Client: The target is a PUA domain-containing protein from Ferroplasma.

Target sequence: MSRHILSKKDYRAFMEKLEKFNIDGTSMANIEVETNKKNEVYYFSGKPIFYNGIPTLYLINYLKVKTYNVTVDNGAVPHIMNGSNLFAPGIIEMDMNIKKGDMVFIKNSEGLYIAIGKANEDSDVIMANKKGEAVEILHYLNDRIMKEF

Starting binder: MYIVDITDKRTGKKYRIKAKNVDQLKAGLMYFLLVMAQEQELAEAAELVEEAAEKALEKIKDPKEREEVKNYGDKPSNVFPEDYPKFFEPVDEQ

Predicted starting complex, target first:
């Protein structure tokens, strides 16, 4: 198996995949894909941008995607970087259109995206209750996605 | 005792990770990435931190400890997350 540049047809299909996350990837050319028995990984400039159906932090930080954003306080950052799920008290701000099950892009107060996760509840419920696990963390800074691909 | 010195070739600035055990070393590497990613593109920061991890591995022979350092983003750690900054420092004013 080998990494190869997407055909015109597959490039359009990949842009449609990104659109499901409200990501406009059309500024990126020469996207590559590699598929093996365990993984399907898309690459831009040698870095994994989409891993088994999930956008990566290389992609989100490159594009600075503004939708589905969750901003966390600095106290939460080390816990997320240790692979812990995000608890509601650690959230400073959430986009109001986030629904249960949505993919969300988690950033610190300085605008660095540090994790990708899945919302456990609608944003208005999370912010009203301010209790419990708000986001299941799927991908975080220095995890295996960033180091092995 | 682990001491890992690394130079960011982009700026010439020097940094040190200083750790008594592999858990502290993992914490220092994770914090190093956070600090470097604020100053430059994430891809560049990740490469610098990987260079630091490779330097650390040069001195670690135990396979179990080597695996832990290779996977420094994995849970759990015996280091409180609030203490991660303690194992990383700039050194450019020696």
């Amino acid at each position: 198996m080998s990494r190869h540049i997407l055909s015109k047809k597959d490039y359009r299909a990949f842009m449609e995949k990104l659109e499901k996350f409200n990501i406009d990837g059309t500024s990126m050319a020469n996207i590559e894909v590699e598929t093996n028995k365990k993984n399907e990984v898309y690459y831009f400039s040698g870095k994994p941008i989409f891993y088994n159906g999930i956008p990566t932090l290389y992609l989100i930080n490159y594009l600075k995607v503004k939708t589905y954003n969750v901003t966390v306080d600095n106290g939460a950052v080390p816990h997320i970087m240790n692979g812990s799920n995000l608890f509601a008290p650690g959230i400073i701000e959430m986009d109001m259109n986030i629904k249960k099950g949505d993919m969300v892009f988690i950033k610190n107060s300085e605008g660095l995206y540090i994790a990708i996760g899945k919302a456990n509840e609608d944003s208005d419920v999370i912010m009203a209750n301010k209790k419990g696990e708000a986001v299941e963390i799927l991908h975080y800074l220095n995890d295996r996605i960033m180091k092995e691909f | 005792m682990y001491i890992v010195d690394i130079t960011d070739k982009r700026t010439g600035k020097k940094y040190r990770i200083k750790a008594k055990n592999v858990d502290q070393l993992k914490a220092g590497l994770m914090y190093f990435l956070l600090v470097m990613a604020q100053e430059q593109e994430l891809a560049e920061a990740a490469e610098l931190v990987e260079e630091a991890a490779e330097k650390a591995l040069e001195k670690i022979k135990d396979p179990k400890e080597r695996e832990e350092v290779k996977n420094y983003g994995d849970k759990p750690s015996n280091v409180f997350p609030e203490d991660y900054p303690k194992f990383f420092e700039p050194v450019d004013e020696q």

Consultant: All the structures and outcomes here are computed predictions, with no experiment to confirm them.

Client: With the starting binder as the template, what happens on changing its leucine 29 to glycine, lysine 70 to glutamate and lysine 75 to arginine?

Consultant: That mutant scores far below the template. Binder Lys70 had a backbone hydrogen bond to target Lys147, and Lys75 lay against target Asn82, but now no reliable binding arrangement emerges. Leu29 has no stable target contact, so glycine there may weaken the binder's first helix instead.

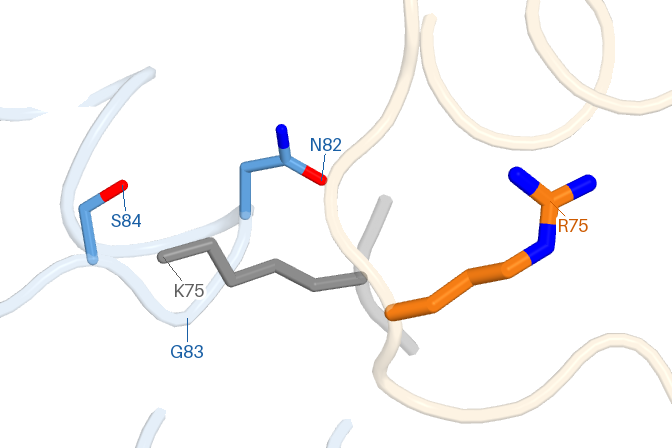
Lysine 75 to arginine on the template's pose near target Asn82, Gly83 and Ser84, with the old side chain gray, the new orange and target residues blue. Dashes in these pictures mark polar contacts in a single prediction; only those that persist from model to model count as bonds in the text.

Client: What about methionine 30 to arginine with asparagine 71 to glutamate?

Consultant: This pair scores far below the template and cannot be placed with confidence. Binder Met30 rested on target Met81, whereas Asn71 only grazed the target. A charge against that nonpolar side chain is a plausible cause.

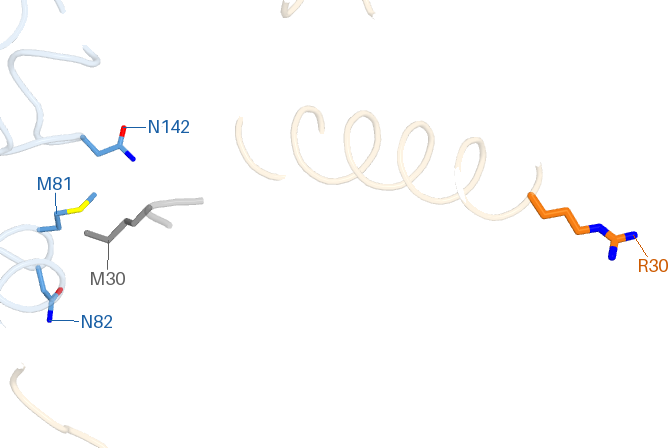
Methionine 30 to arginine on the template's pose, near target Met81, Asn82 and Asn142.

Client: And methionine 30 to alanine, alanine 43 to glycine and aspartate 83 to glutamate?

Consultant: The mutant scores about level with the template, which stays. Binder position 30 loses most of its contact with target Met81, as does position 43 with target Lys47 and Tyr58. Position 83 has no lasting contact either way. Met30 thus seems dispensable, suggesting that the previous mutant suffers from what it introduces.

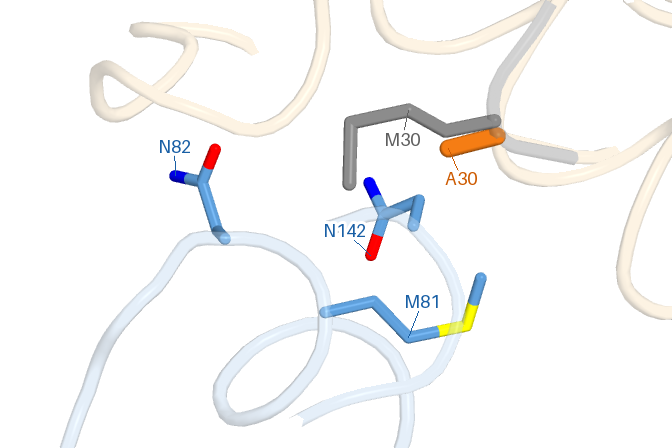
Methionine 30 to alanine, beside target Met81, Asn82 and Asn142.

Client: How does leucine 42 to asparagine fare with glutamate 82 to histidine?

Consultant: It scores far below the template, with no dependable pose. Leu42, on the binder's second helix, nestled among target Leu57, Tyr58, Asn61, Leu141 and Met146. Polar asparagine probably suits that largely hydrophobic pocket poorly. Binder Glu82 only brushed target His79, making it the weaker suspect.

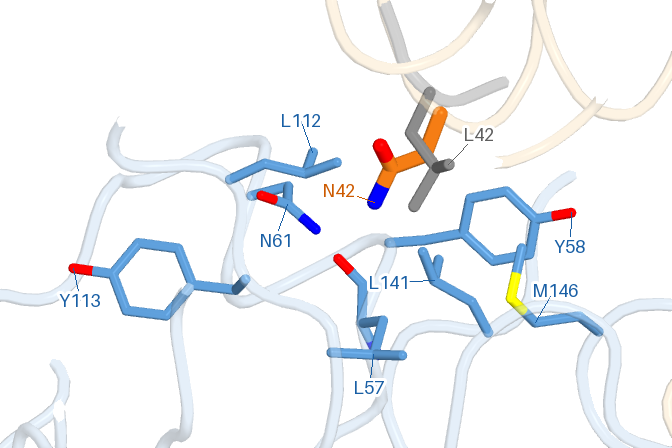
Leucine 42 to asparagine on the template's pose, among target Leu57, Tyr58, Leu141 and Met146.

Client: Suppose we change glutamine 38 to methionine, alanine 43 to lysine and tyrosine 72 to phenylalanine.

Consultant: The score falls far below the template's, and the placement is uncertain. The replacements remove the groups that hydrogen-bonded binder Gln38 to target Asn108 and binder Tyr72 to target Asn142. The new lysine might also repel target Lys47. Any of these could contribute.

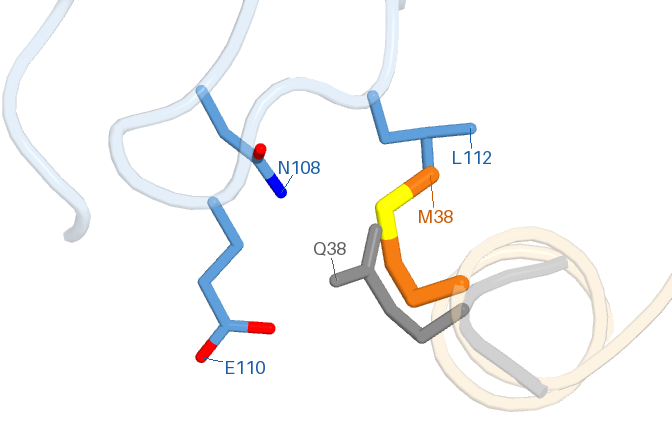
Glutamine 38 to methionine on the template's pose, near target Asn108, Glu110 and Leu112.

Client: What of leucine 29 to valine, leucine 42 to valine and lysine 75 to glutamate?

Consultant: Together they score far below the template, without a convincing pose. Valine is hydrophobic, but shorter than leucine and less at home in helices, so it may underfill the pocket around target Leu57 and Tyr58. However, binder positions 29 and 75 also change in the first mutant and could matter here.

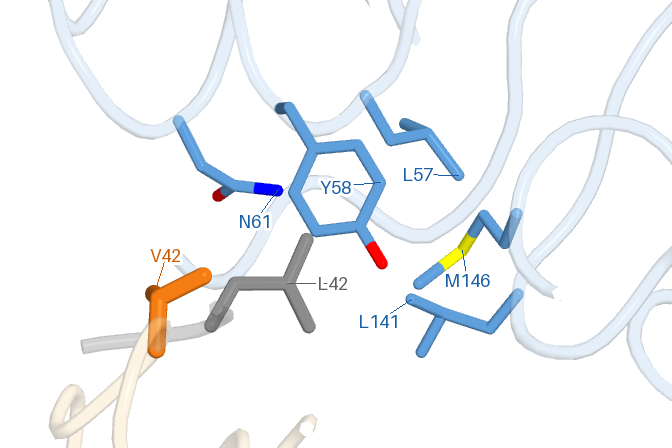
Leucine 42 to valine on the template's pose, among target Leu57, Tyr58, Asn61, Leu141 and Met146.

Client: And alanine 46 to methionine with tyrosine 84 to tryptophan?

Consultant: This mutant scores above the template and takes its place. Binder Ala46 scarcely reached target Tyr58, while methionine lies against the target's Tyr58 and Met146. On the binder's fourth helix, Trp84 trades tyrosine's hydrogen bond to target Asn82 for packing across target Pro78, Met81 and Asn82. Binder Asp74 also gains a hydrogen bond to the backbone of target Arg144. Broader nonpolar coverage probably helps, though neither replacement can be credited alone.

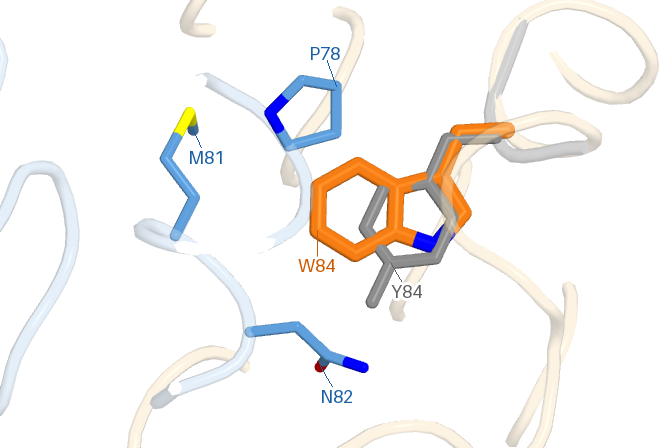
Tyrosine 84 to tryptophan, beside target Pro78, Met81 and Asn82.

Client: How about glutamine 38 to serine, alanine 43 to leucine and glycine 73 to asparagine?

Consultant: Those score far below the new template. Serine loses the hydrogen bond to target Asn108, while Leu43 still meets target Lys47. In the binder's loop, Asn73 exchanges glycine's backbone bond to target Tyr140 for bonds to target Asn142 and Asp143, and Asp74 lets go of target Arg144. The added hydrogen bonds apparently fail to offset the losses.

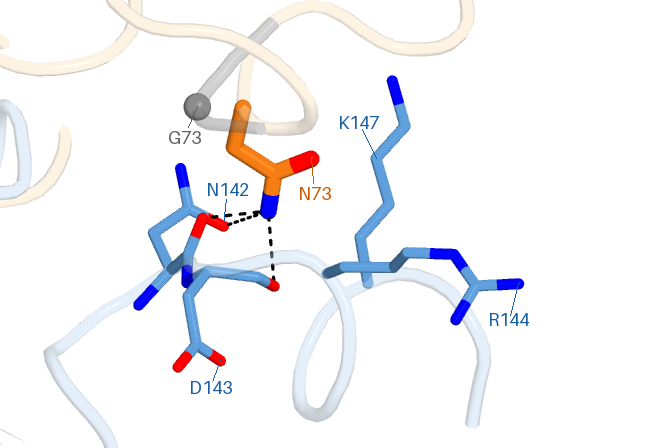
Glycine 73 to asparagine, near target Asn142, Asp143, Arg144 and Lys147.

Client: What follows from leucine 34 to lysine and glutamine 38 to leucine?

Consultant: A score far below the template's, and no trustworthy pose. Binder Leu34 covered target Val77 and Met81, a greasy patch where burying a charge is probably costly. Leucine at 38 cannot reproduce the hydrogen bond to target Asn108.

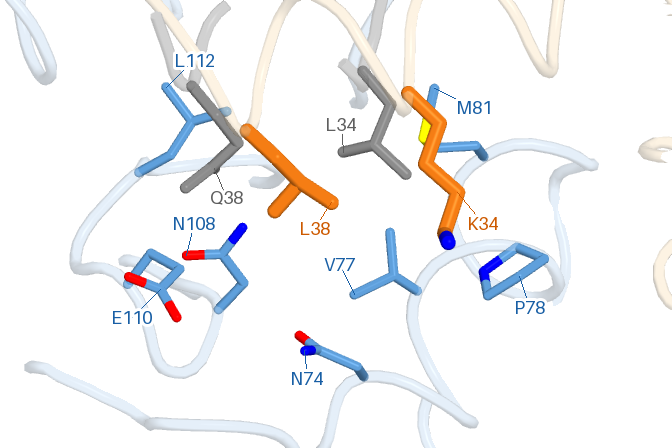
Leucine 34 to lysine and glutamine 38 to leucine, near target Val77, Met81, Asn108 and Leu112.

Client: And leucine 33 to alanine, proline 76 to asparagine and phenylalanine 80 to aspartate?

Consultant: The trio scores far above the template and is carried forward. Binder Ala33 keeps contact with target Asn142 but gives up target Leu141, which now meets binder Leu34 and Ala37 and parts from binder Leu42. Binder Gln38 regains contact with target Glu110. The smaller residue may let the first helix settle differently. Before and after, binder position 76 only skims target Asn82 and position 80 has no stable contact, so the contacts leave their share unexplained.

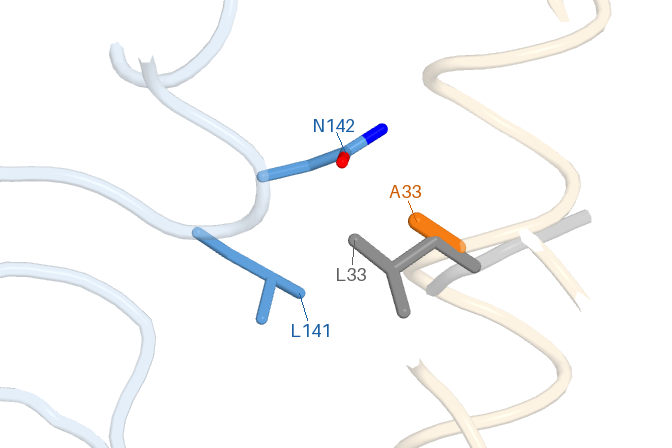
Leucine 33 to alanine, beside target Leu141 and Asn142.

Client: What about glutamine 38 to arginine, glutamate 82 to histidine and tryptophan 84 to leucine?

Consultant: This mutant scores far below the updated template. Arg38 forms a salt bridge with target Glu110 but loses the bond to target Asn108. His82 lacks the hydrogen bond that the template's Glu82 now makes to target His79, and Leu84 reaches only target Pro78. Binder Tyr72 also loses its bond to target Asn142. Even another salt bridge, from binder Asp74 to target Arg144, seems insufficient compensation.

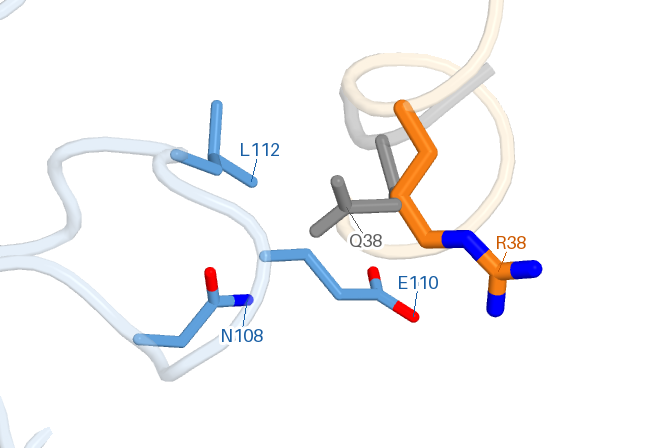
Glutamine 38 to arginine, near target Asn108, Glu110 and Leu112.

Client: Take alanine 33 to glutamate, glycine 73 to tyrosine and glutamate 82 to serine.

Consultant: Their score lands far below the template's, with the pose unresolved. Glutamate may crowd target Asn142, and tyrosine may distort the loop where glycine's backbone bonded to target Tyr140. Serine is perhaps too short to reach target His79.

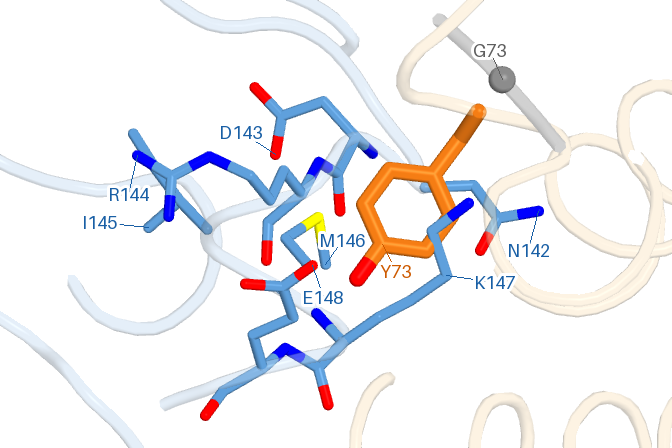
Glycine 73 to tyrosine on the template's pose, near target Asn142 through Glu148.

Client: How do alanine 37 to threonine and proline 81 to isoleucine compare?

Consultant: They score far below the template. Binder Thr37 keeps target Leu141 but loses target Leu112, while binder Ile81 keeps the target's Pro78 and His79 but loses its Asn82. The bond from binder Gln38 to target Asn108 also disappears, along with some packing by binder Met30 and Leu34. The branched side chains may nudge the first helix out of place.

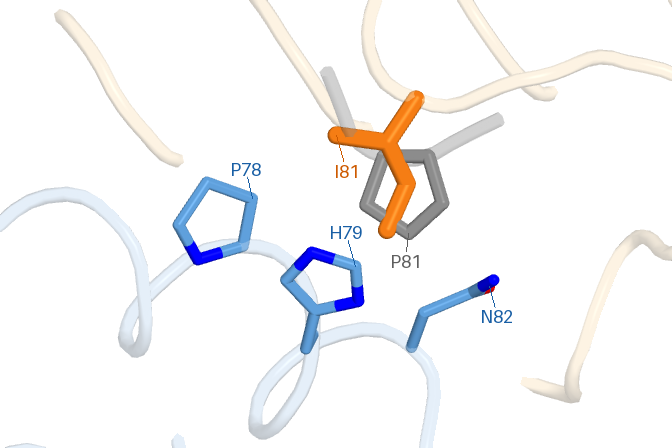
Proline 81 to isoleucine, beside target Pro78, His79 and Asn82.

Client: And alanine 43 to glycine, methionine 46 to asparagine and tyrosine 72 to phenylalanine?

Consultant: That combination scores below the template. Binder Asn46 hardly reaches target Tyr58 and Met146, which methionine covered. Phe72 still rests on target Asn142 and Lys147, but without hydrogen bonds. Gly43 loosens contact with target Lys47, yet it also appears in the mutant that scores level, so the other two replacements are likelier causes.

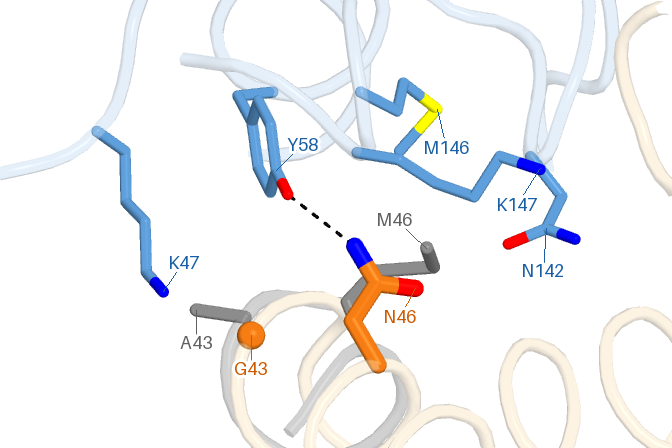
Methionine 46 to asparagine and alanine 43 to glycine, near target Lys47, Tyr58 and Met146.

Client: What happens with aspartate 74 to methionine, lysine 75 to histidine and proline 81 to glutamine?

Consultant: The score comes in below the template's. Binder Met74 gains packing against target Arg144, while His75 loses lysine's faint contacts with target Asn82 and Tyr140. Gln81 retains proline's partners and hydrogen-bonds to target His79, but binder Glu82 loses its own bond there. These exchanges do not clearly explain the drop; proline's rigidity may matter.

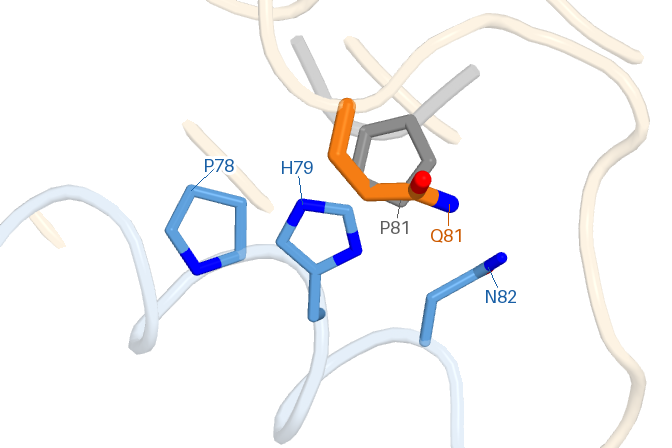
Proline 81 to glutamine, beside target Pro78, His79 and Asn82.

Client: Which design is best overall?

Consultant: The one combining alanine 46 to methionine, tyrosine 84 to tryptophan, leucine 33 to alanine, proline 76 to asparagine and phenylalanine 80 to aspartate. It scores far above the start, with a confidently predicted interface.

Its sequence: MYIVDITDKRTGKKYRIKAKNVDQLKAGLMYFALVMAQEQELAEAMELVEEAAEKALEKIKDPKEREEVKNYGDKNSNVDPEDWPKFFEPVDEQ

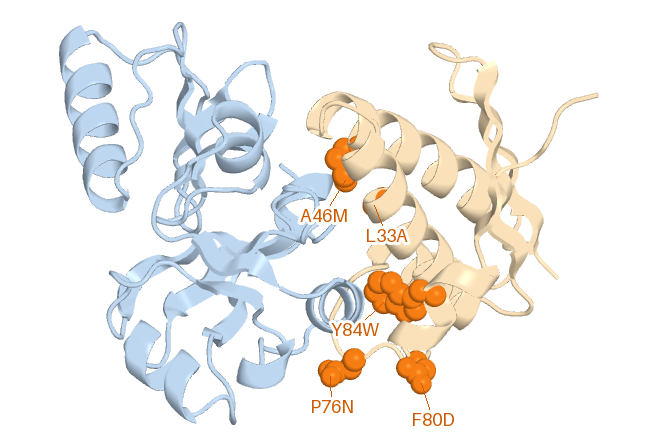
The final complex, with the target pale blue, the binder pale orange and side chains that differ from the start as orange spheres.

Client: So what does this target want from a binder?

Consultant: The predictions favor hydrophobic side chains on two patches. Binder Leu42 and Met46 cover the area around target Tyr58 and Met146, while binder Leu34 and Trp84 together cover target Val77, Pro78 and Met81. They also favor hydrogen bonds from binder Gln38 to target Asn108, binder Tyr72 to target Asn142, the backbone of binder Gly73 to target Tyr140, and binder Glu82 to target His79. Compact residues appear to suit binder positions 33, 37 and 73, and proline suits 81.

The predictions argue against charge at binder positions 30 and 34, smaller or polar residues at 42, 46 and 84, and trading away Gln38, even for a salt bridge. Since every mutant combines replacements, each of these preferences remains an inference.